# Reading a minibinder interface with an HMA domain

The target, an HMA domain-containing protein from Actinomycetes: MRTNYTVTGMTCGHCAAAITEEVSEIGGVSAVKVDHEAGSMVVTSDAVVDQSAIDAALSEAGDYTAVPV

The starting binder, a 94-residue minibinder: SPPFLSAETLRIMRRFEALTGGRYDEEDLRRLSPETAREAREIMIELLRAEEMDEGYIRNQLRGFDPDDPESRARLARRMIREMRRMLREAAQQ

A model of the two together, with the target as the first chain:
């Protein structure tokens, strides 16, 4: 399944790389696509990813927040 | 264009490895002293600037750093290690 997020706090492609790396480590996540210009993230996963797991991954990547669309 | 690492970037990475003893597991990172973590913070700023990263990104990575909090100290070090590993990985693909 694919879940779309609006992400705030991204300023460059490096932000996207950091977020991709951290979110990809969540169990059940098979793909992550981050677009820093659009402020968006698409997560491909086996099931709905708990928002708490998304929050933890973004906090690890930096001062970013993600809200489901 | 293929990435490669400048001598400046490699010197900065070696300073971080010397500071931490190259010990990157969670237990070692959580035992970093406040003083060591403050020095690691300065090294991270130097690294990201040497690689010409956006100042907003640099500020973002350092926001909320608390040298009195072991988790905050470990998180800073983990972010630094992530950046170094990515730079080395990209350089190796040339």
């Amino acid at each position: 399944m694919r879940t779309n997020y609006t992400v705030t706090g991204m300023t460059c492609g490096h932000c996207a790389a950091a977020i991709t790396e951290e979110v990809s480590e969540i169990g059940g996540v098979s793909a992550v696509k981050v677009d820093h210009e659009a402020g968006s993230m698409v997560v491909t996963s086996d099931a709905v990813v708990d928002q708490s797991a998304i929050d933890a991954a973004l906090s690890e990547a930096g001062d970013y927040t993600a809200v489901p669309v | 264009s293929p990435p490669f690492l400048s001598a400046e970037t490699l010197r900065i990475m070696r300073r971080f490895e010397a500071l931490t003893g190259g010990r990157y597991d969670e237990e070692d990172l959580r035992r970093l002293s406040p003083e060591t973590a403050r020095e690691a913070r300065e090294i991270m700023i130097e690294l990201l600037r040497a690689e010409e990263m956006d100042e907003g990104y640099i500020r973002n990575q350092l926001r909320g750093f608390d040298p009195d909090d072991p988790e905050s100290r470990a998180r800073l070090a983990r972010r630094m290690i992530r950046e170094m590993r990515r730079m080395l990985r990209e350089a190796a693909q040339q």

The site spans two helical stretches of the target, one carrying H14, C15, A17, A18, E21 and E22, the other S59, E60 and A61. Target loops add G9, T11, C12, G62, D63 and Y64. Below, target residues are always marked as such, and all others are the binder's.

Binder M53, D54 and Y57 begin around target C12, H14 and C15. N60, Q61 and R63 meet the stretch from target A61 to Y64, while R78, R79 and R82 on helix 5 face an acidic region. None of these binders has been made or tested, so every structure and binding effect is a prediction.

## Design 1: E83K

What does reversing a charge on helix 5 do?

Prediction: The change is damaging. Neither side chain keeps a steady hold on the target, but neighboring R82 shifts toward target E22 and E25, giving up target E21 and the backbone of target E60. Extra positive charge may unsettle this arginine-rich helix. The starting binder remains the current lead.

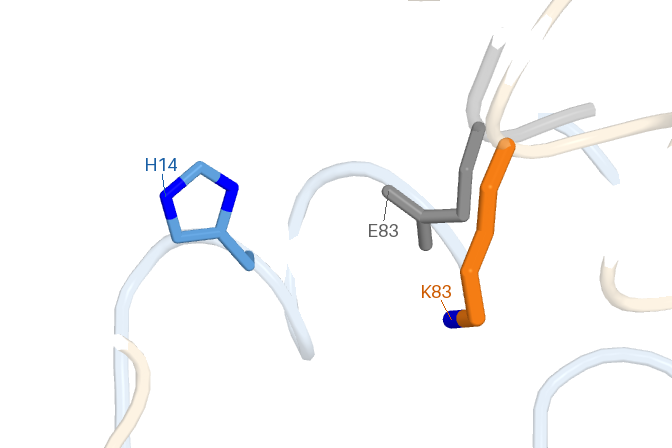
E83K near target H14, with the old side chain gray, the new one orange and target residues blue. These views use one predicted model apiece and draw its polar contacts as dashes; the text follows the consensus of the predictions, so the two can differ.

## Design 2: R63L, R82M, R86F

What if three arginines become hydrophobic?

Prediction: The set is severely damaging, and no reliable complex emerges. In the current lead, R63 forms a salt bridge with target D63 and R82 with target E22, while R86 has no stable partner. Losing those charge pairs is a plausible cause, though the changes cannot be judged separately.

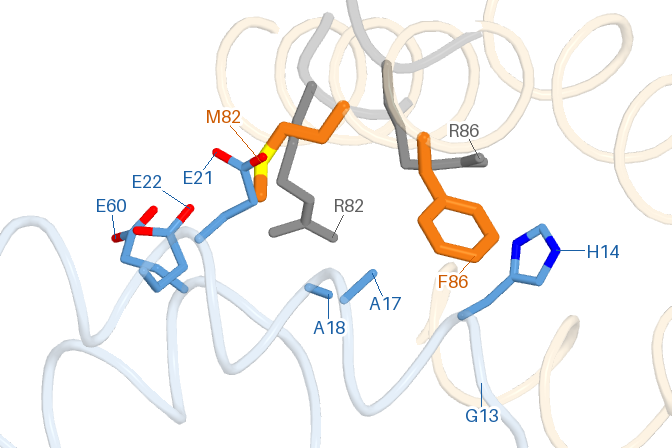
R82M and R86F with target H14, A17, A18, E21, E22 and E60.

## Design 3: M53V

How does valine compare with methionine in this loop?

Prediction: Valine is advantageous. Both residues rest against target H14, and R82 now also touches target A61. A short, branched side chain may make the same contact with less flexibility to lose. This design becomes the current lead.

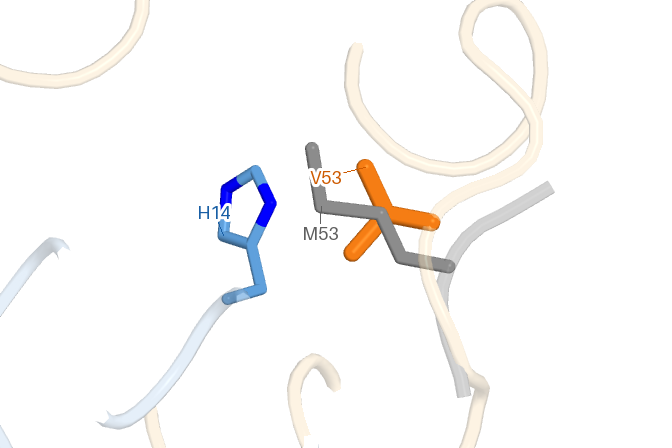
M53V beside target H14.

## Design 4: Y57W

What follows from a larger ring on helix 4?

Prediction: Tryptophan proves highly damaging. Tyrosine lies against target C12, H14, C15 and A18. Tryptophan adds a hydrogen bond to target Y64 but loses target A18, and R82 lets go of target A61. The double ring probably fits poorly enough to disturb the wider interface.

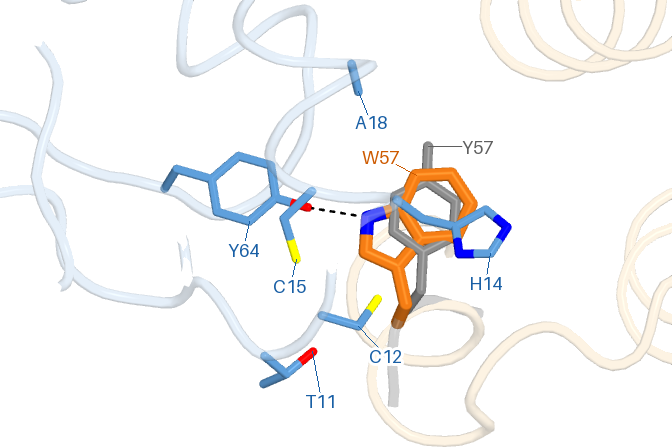
Y57W among target C12, H14, C15, A18 and Y64.

## Design 5: N60V

Can valine stand in for asparagine?

Prediction: This change is damaging. Asparagine touches target D63 and Y64 and hydrogen-bonds to the backbone of target D63. Valine keeps the touches and adds target G62, but its side chain cannot hydrogen-bond. R82 also stops leaning on target A61. The polar bond seems worth more than extra nonpolar contact.

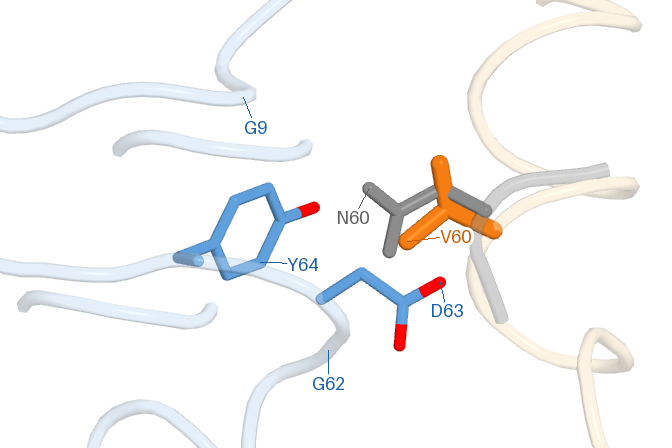
N60V with target G9, G62, D63 and Y64.

## Design 6: R79M

What happens when a long side chain loses its charged tip?

Prediction: The effect is severely damaging, leaving the binder's placement uncertain. R79 hydrogen-bonds to the backbone of target S59 and E60 and lies against target G62. Carbonyls at a helix end suit a positive hydrogen-bond donor, which likely explains why methionine is no substitute.

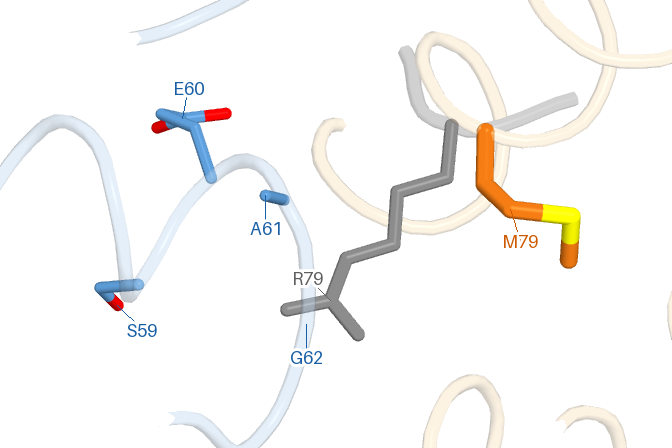
R79M near target S59, E60, A61 and G62.

## Design 7: V53A, D54S, E83Y

How do two smaller loop residues fare alongside a tyrosine on helix 5?

Prediction: Together they are very damaging, with no dependable bound arrangement. V53 normally meets target H14 and D54 meets target C12, whereas E83 has no steady contact. Trimming the loop may remove support, but the tyrosine could contribute too.

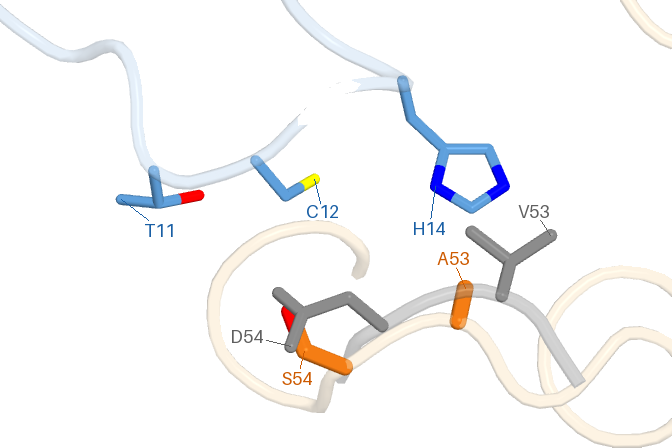
D54S and V53A beside target T11, C12 and H14.

## Design 8: N60D

What if the shape stays and the amide becomes an acid?

Prediction: Aspartate is strongly damaging. The position loses its hold on target D63 and Y64, and R82 detaches from target A61. Aspartate lacks asparagine's hydrogen-bond donor and brings negative charge toward target D63, so lost bonding and repulsion may both count.

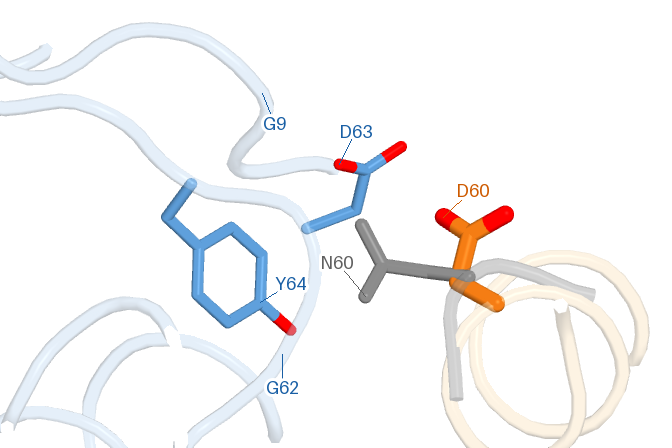
N60D with target G9, G62, D63 and Y64.

## Design 9: Y57F

Does the tyrosine's hydroxyl matter?

Prediction: Removing it is advantageous. Phenylalanine stays against target H14, C15 and A18, although it gives up target C12. Tyrosine makes no hydrogen bond to the target here, so the ring appears to do the work; the contacts alone do not explain the gain. The current lead now carries M53V and Y57F.

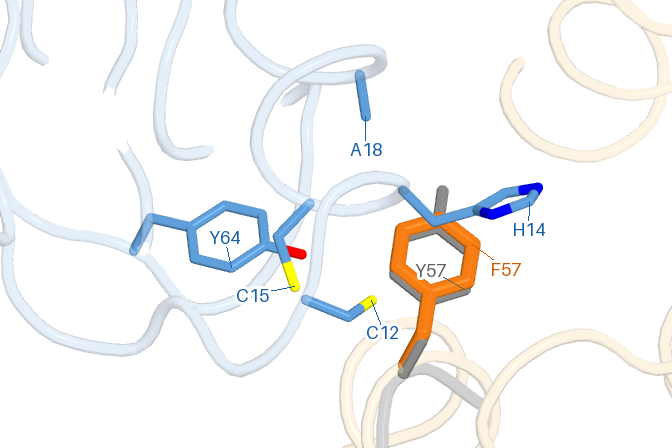
Y57F among target C12, H14, C15, A18 and Y64.

## Design 10: D54N, G56Y, F57Y

What comes of an amide at 54 and tyrosines at 56 and 57?

Prediction: The combination is damaging. D54 hydrogen-bonds to target T11 and touches target C12, whereas asparagine only grazes the latter. Y56 settles against target T11, Y57 keeps phenylalanine's partners, and R86 gains a salt bridge to target E21. The lost hydrogen bond may outweigh these additions, but no change is isolated.

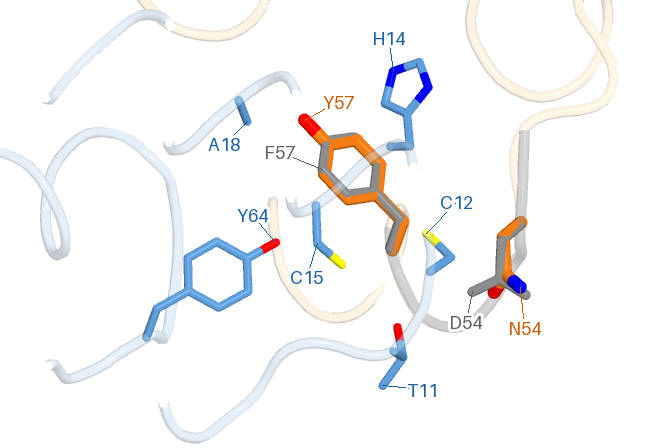
F57Y and D54N with target T11, C12, H14, C15, A18 and Y64.

## Design 11: R63K, R78E, R82I

Suppose one arginine keeps its charge, one reverses it and one loses it?

Prediction: The result is severely damaging, and the binder finds no convincing position. These arginines pair with target D63, E60 and E22, respectively. Glutamate at 78 would face another acid, and isoleucine's side chain cannot reproduce R82's hydrogen bonds to the backbone of target E60 and A61. Any of the changes could contribute.

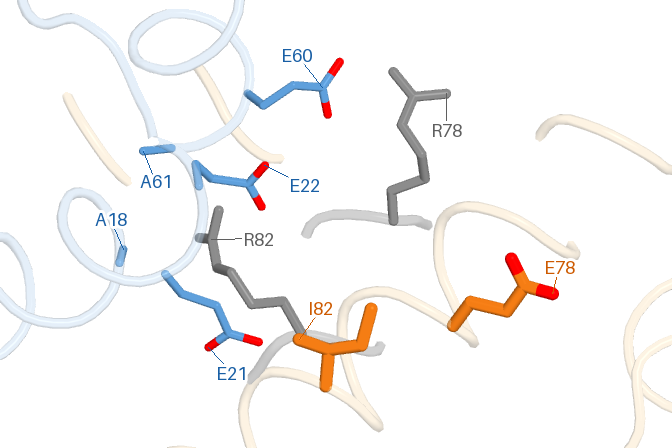
R82I and R78E near target A18, E21, E22, E60 and A61.

## Design 12: F57K

How does lysine do in place of the ring?

Prediction: It is highly damaging, and the complex can no longer be modelled reliably. Phenylalanine presents a flat, nonpolar face to target H14, C15 and A18. A flexible, charged chain probably covers this patch poorly and is costly to bury.

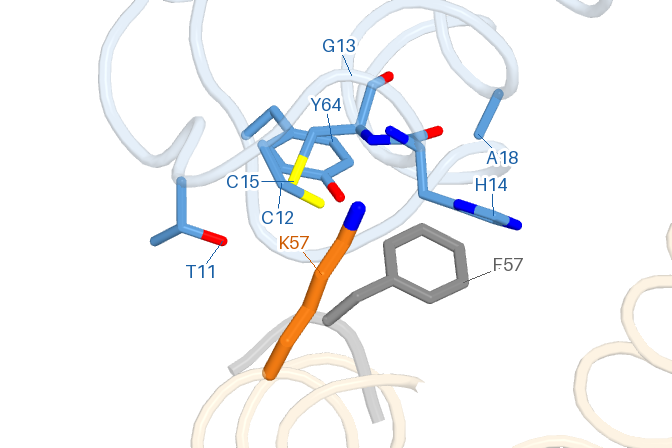
F57K laid onto the earlier design's pose, with target C12, H14, C15, A18 and Y64.

## Design 13: F57S, R79T, R86N

What about shorter polar residues at three positions?

Prediction: This set is severely damaging, yielding no trustworthy complex. It removes the ring at 57, the arginine that reaches the backbone of target S59 and E60, and R86, which in the current lead hydrogen-bonds to target H14. Designs 6 and 12 suggest that either of the first two losses could suffice.

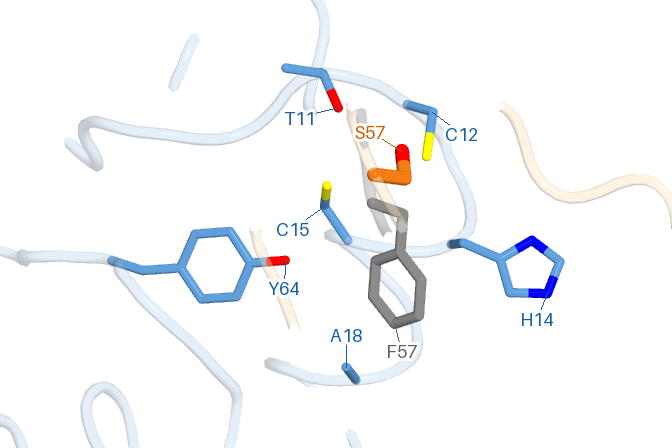
F57S laid onto the earlier design's pose, with target C12, H14, C15, A18 and Y64.

## Design 14: N60W, R75Y, E83V

How does the interface respond to two aromatics and a valine?

Prediction: The trio is very damaging, with no well-defined binding mode. R75 only brushes target S59 and E60, and E83 only brushes target H14 and A18. N60, with its bond to the backbone of target D63, is the likeliest loss, though this design cannot single it out.

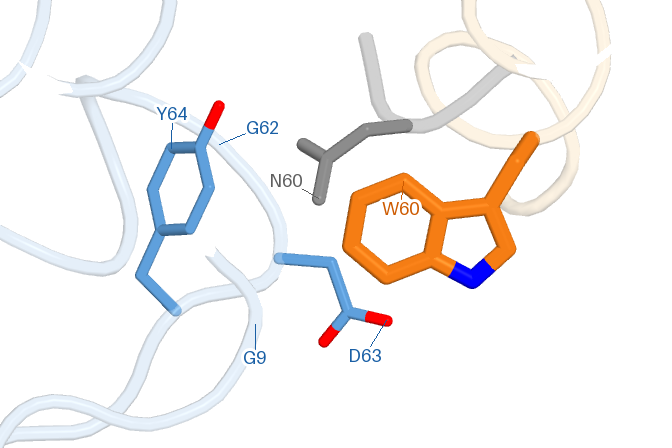
N60W laid onto the earlier design's pose, with target G9, G62, D63 and Y64.

## Design 15: V53A, D54F, R82K

What if the loop is reshaped while 82 stays positive?

Prediction: These changes are strongly damaging. A53 scarcely reaches target H14, and F54 turns to that histidine, abandoning target T11 and C12. K82 forms salt bridges with target E22 and E60 but loses arginine's backbone hydrogen bonds. F57 also slips off target A18. New contacts from R79, E83 and R86 apparently fail to compensate, and the blame cannot be divided.

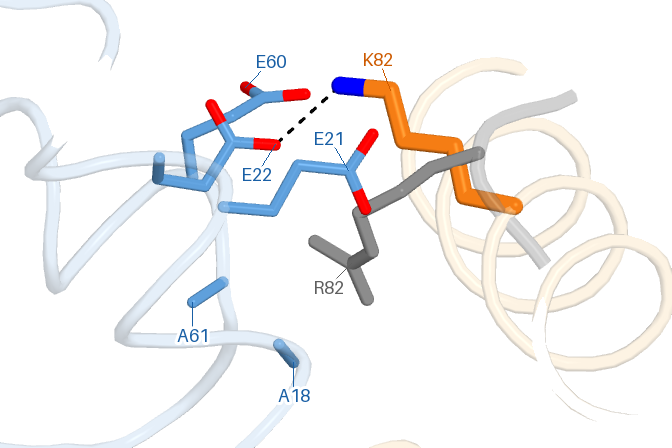
R82K with target A18, E21, E22, E60 and A61.

## Design 16: F57Y, R59D, E83D

What does tyrosine at 57 do alongside two aspartates?

Prediction: The combination is advantageous. Y57 trades target A18 for target C12, and neither aspartate holds the target steadily. R86 gains contact with target A17 and a salt bridge to target E21. Since tyrosine trails phenylalanine in design 9, the aspartates may help indirectly, perhaps by balancing nearby arginines. All three changes enter the current lead.

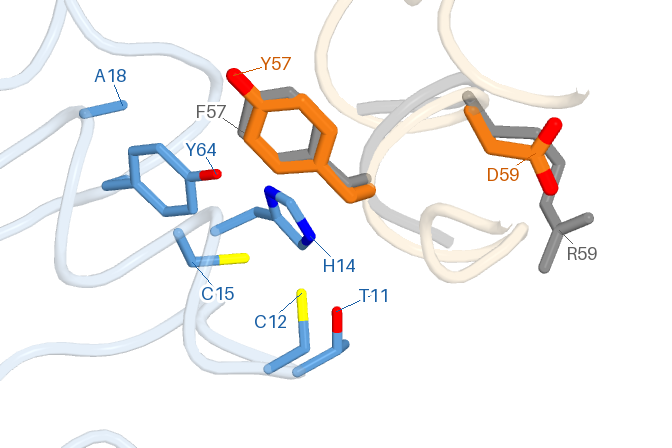
F57Y and R59D, with target T11, C12, H14, C15, A18 and Y64.

## Design 17: V53G, N60Y, R86V

What happens with glycine in the loop, a ring at 60 and valine at 86?

Prediction: The outcome is severely damaging, and no credible docking remains. The replaced residues touch target H14, hydrogen-bond to target D63 and pair with target E21, respectively. Weakening separate parts of the interface at once may be the cause.

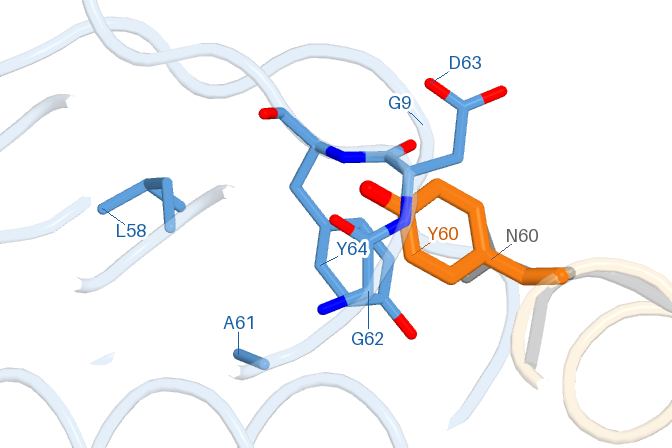
N60Y laid onto the earlier design's pose, with target G62, D63 and Y64.

## Design 18: R79L

How does leucine serve at 79?

Prediction: Leucine is highly damaging. The hydrogen bonds to the backbone of target S59 and E60 vanish, with no lasting contact in their place. Q61 gains a hydrogen bond to target Y64, while R82 leaves target A18. As with methionine, a nonpolar side chain seems unable to do arginine's job.

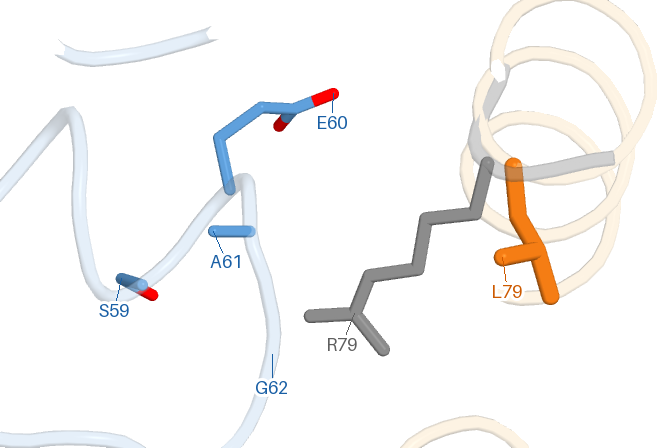
R79L near target S59, E60, A61 and G62.

## What this target wants from a binder

The best binder overall is design 16: SPPFLSAETLRIMRRFEALTGGRYDEEDLRRLSPETAREAREIMIELLRAEEVDEGYIDNQLRGFDPDDPESRARLARRMIRDMRRMLREAAQQ

It differs from the start by M53V, R59D and E83D, with position 57 back at tyrosine. Its modelled interface is confident, and it is predicted to be a large improvement on the start.

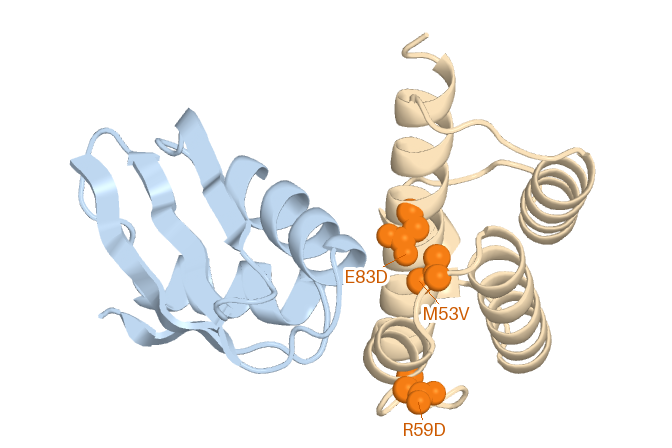
The whole final complex, with the target pale blue, the binder pale orange and side chains that differ from the start as orange spheres.

Around target C12, H14 and C15, the predictions favor a single aromatic ring at 57, phenylalanine or tyrosine, and valine over methionine at 53. D54 supports them with a hydrogen bond to target T11.

Along target S59 to Y64, they favor hydrogen bonds to the backbone. Asparagine at 60 and arginine at 79 have the clearest support, since single changes at either are damaging. Q61 and R82 also bond to this backbone.

The target's acids are met by arginines: R63 with target D63, R78 with target E60, R82 with target E22, and R86 and R89 with target E21. Their individual worth is less certain, as they change only in groups or not at all. Away from direct contact, the predictions lean toward acidic residues at 59 and 83.

They argue against tryptophan or lysine at 57, valine or aspartate at 60, nonpolar residues at 79, lysine at 83, and stripping several arginines from the face that meets the target's acids.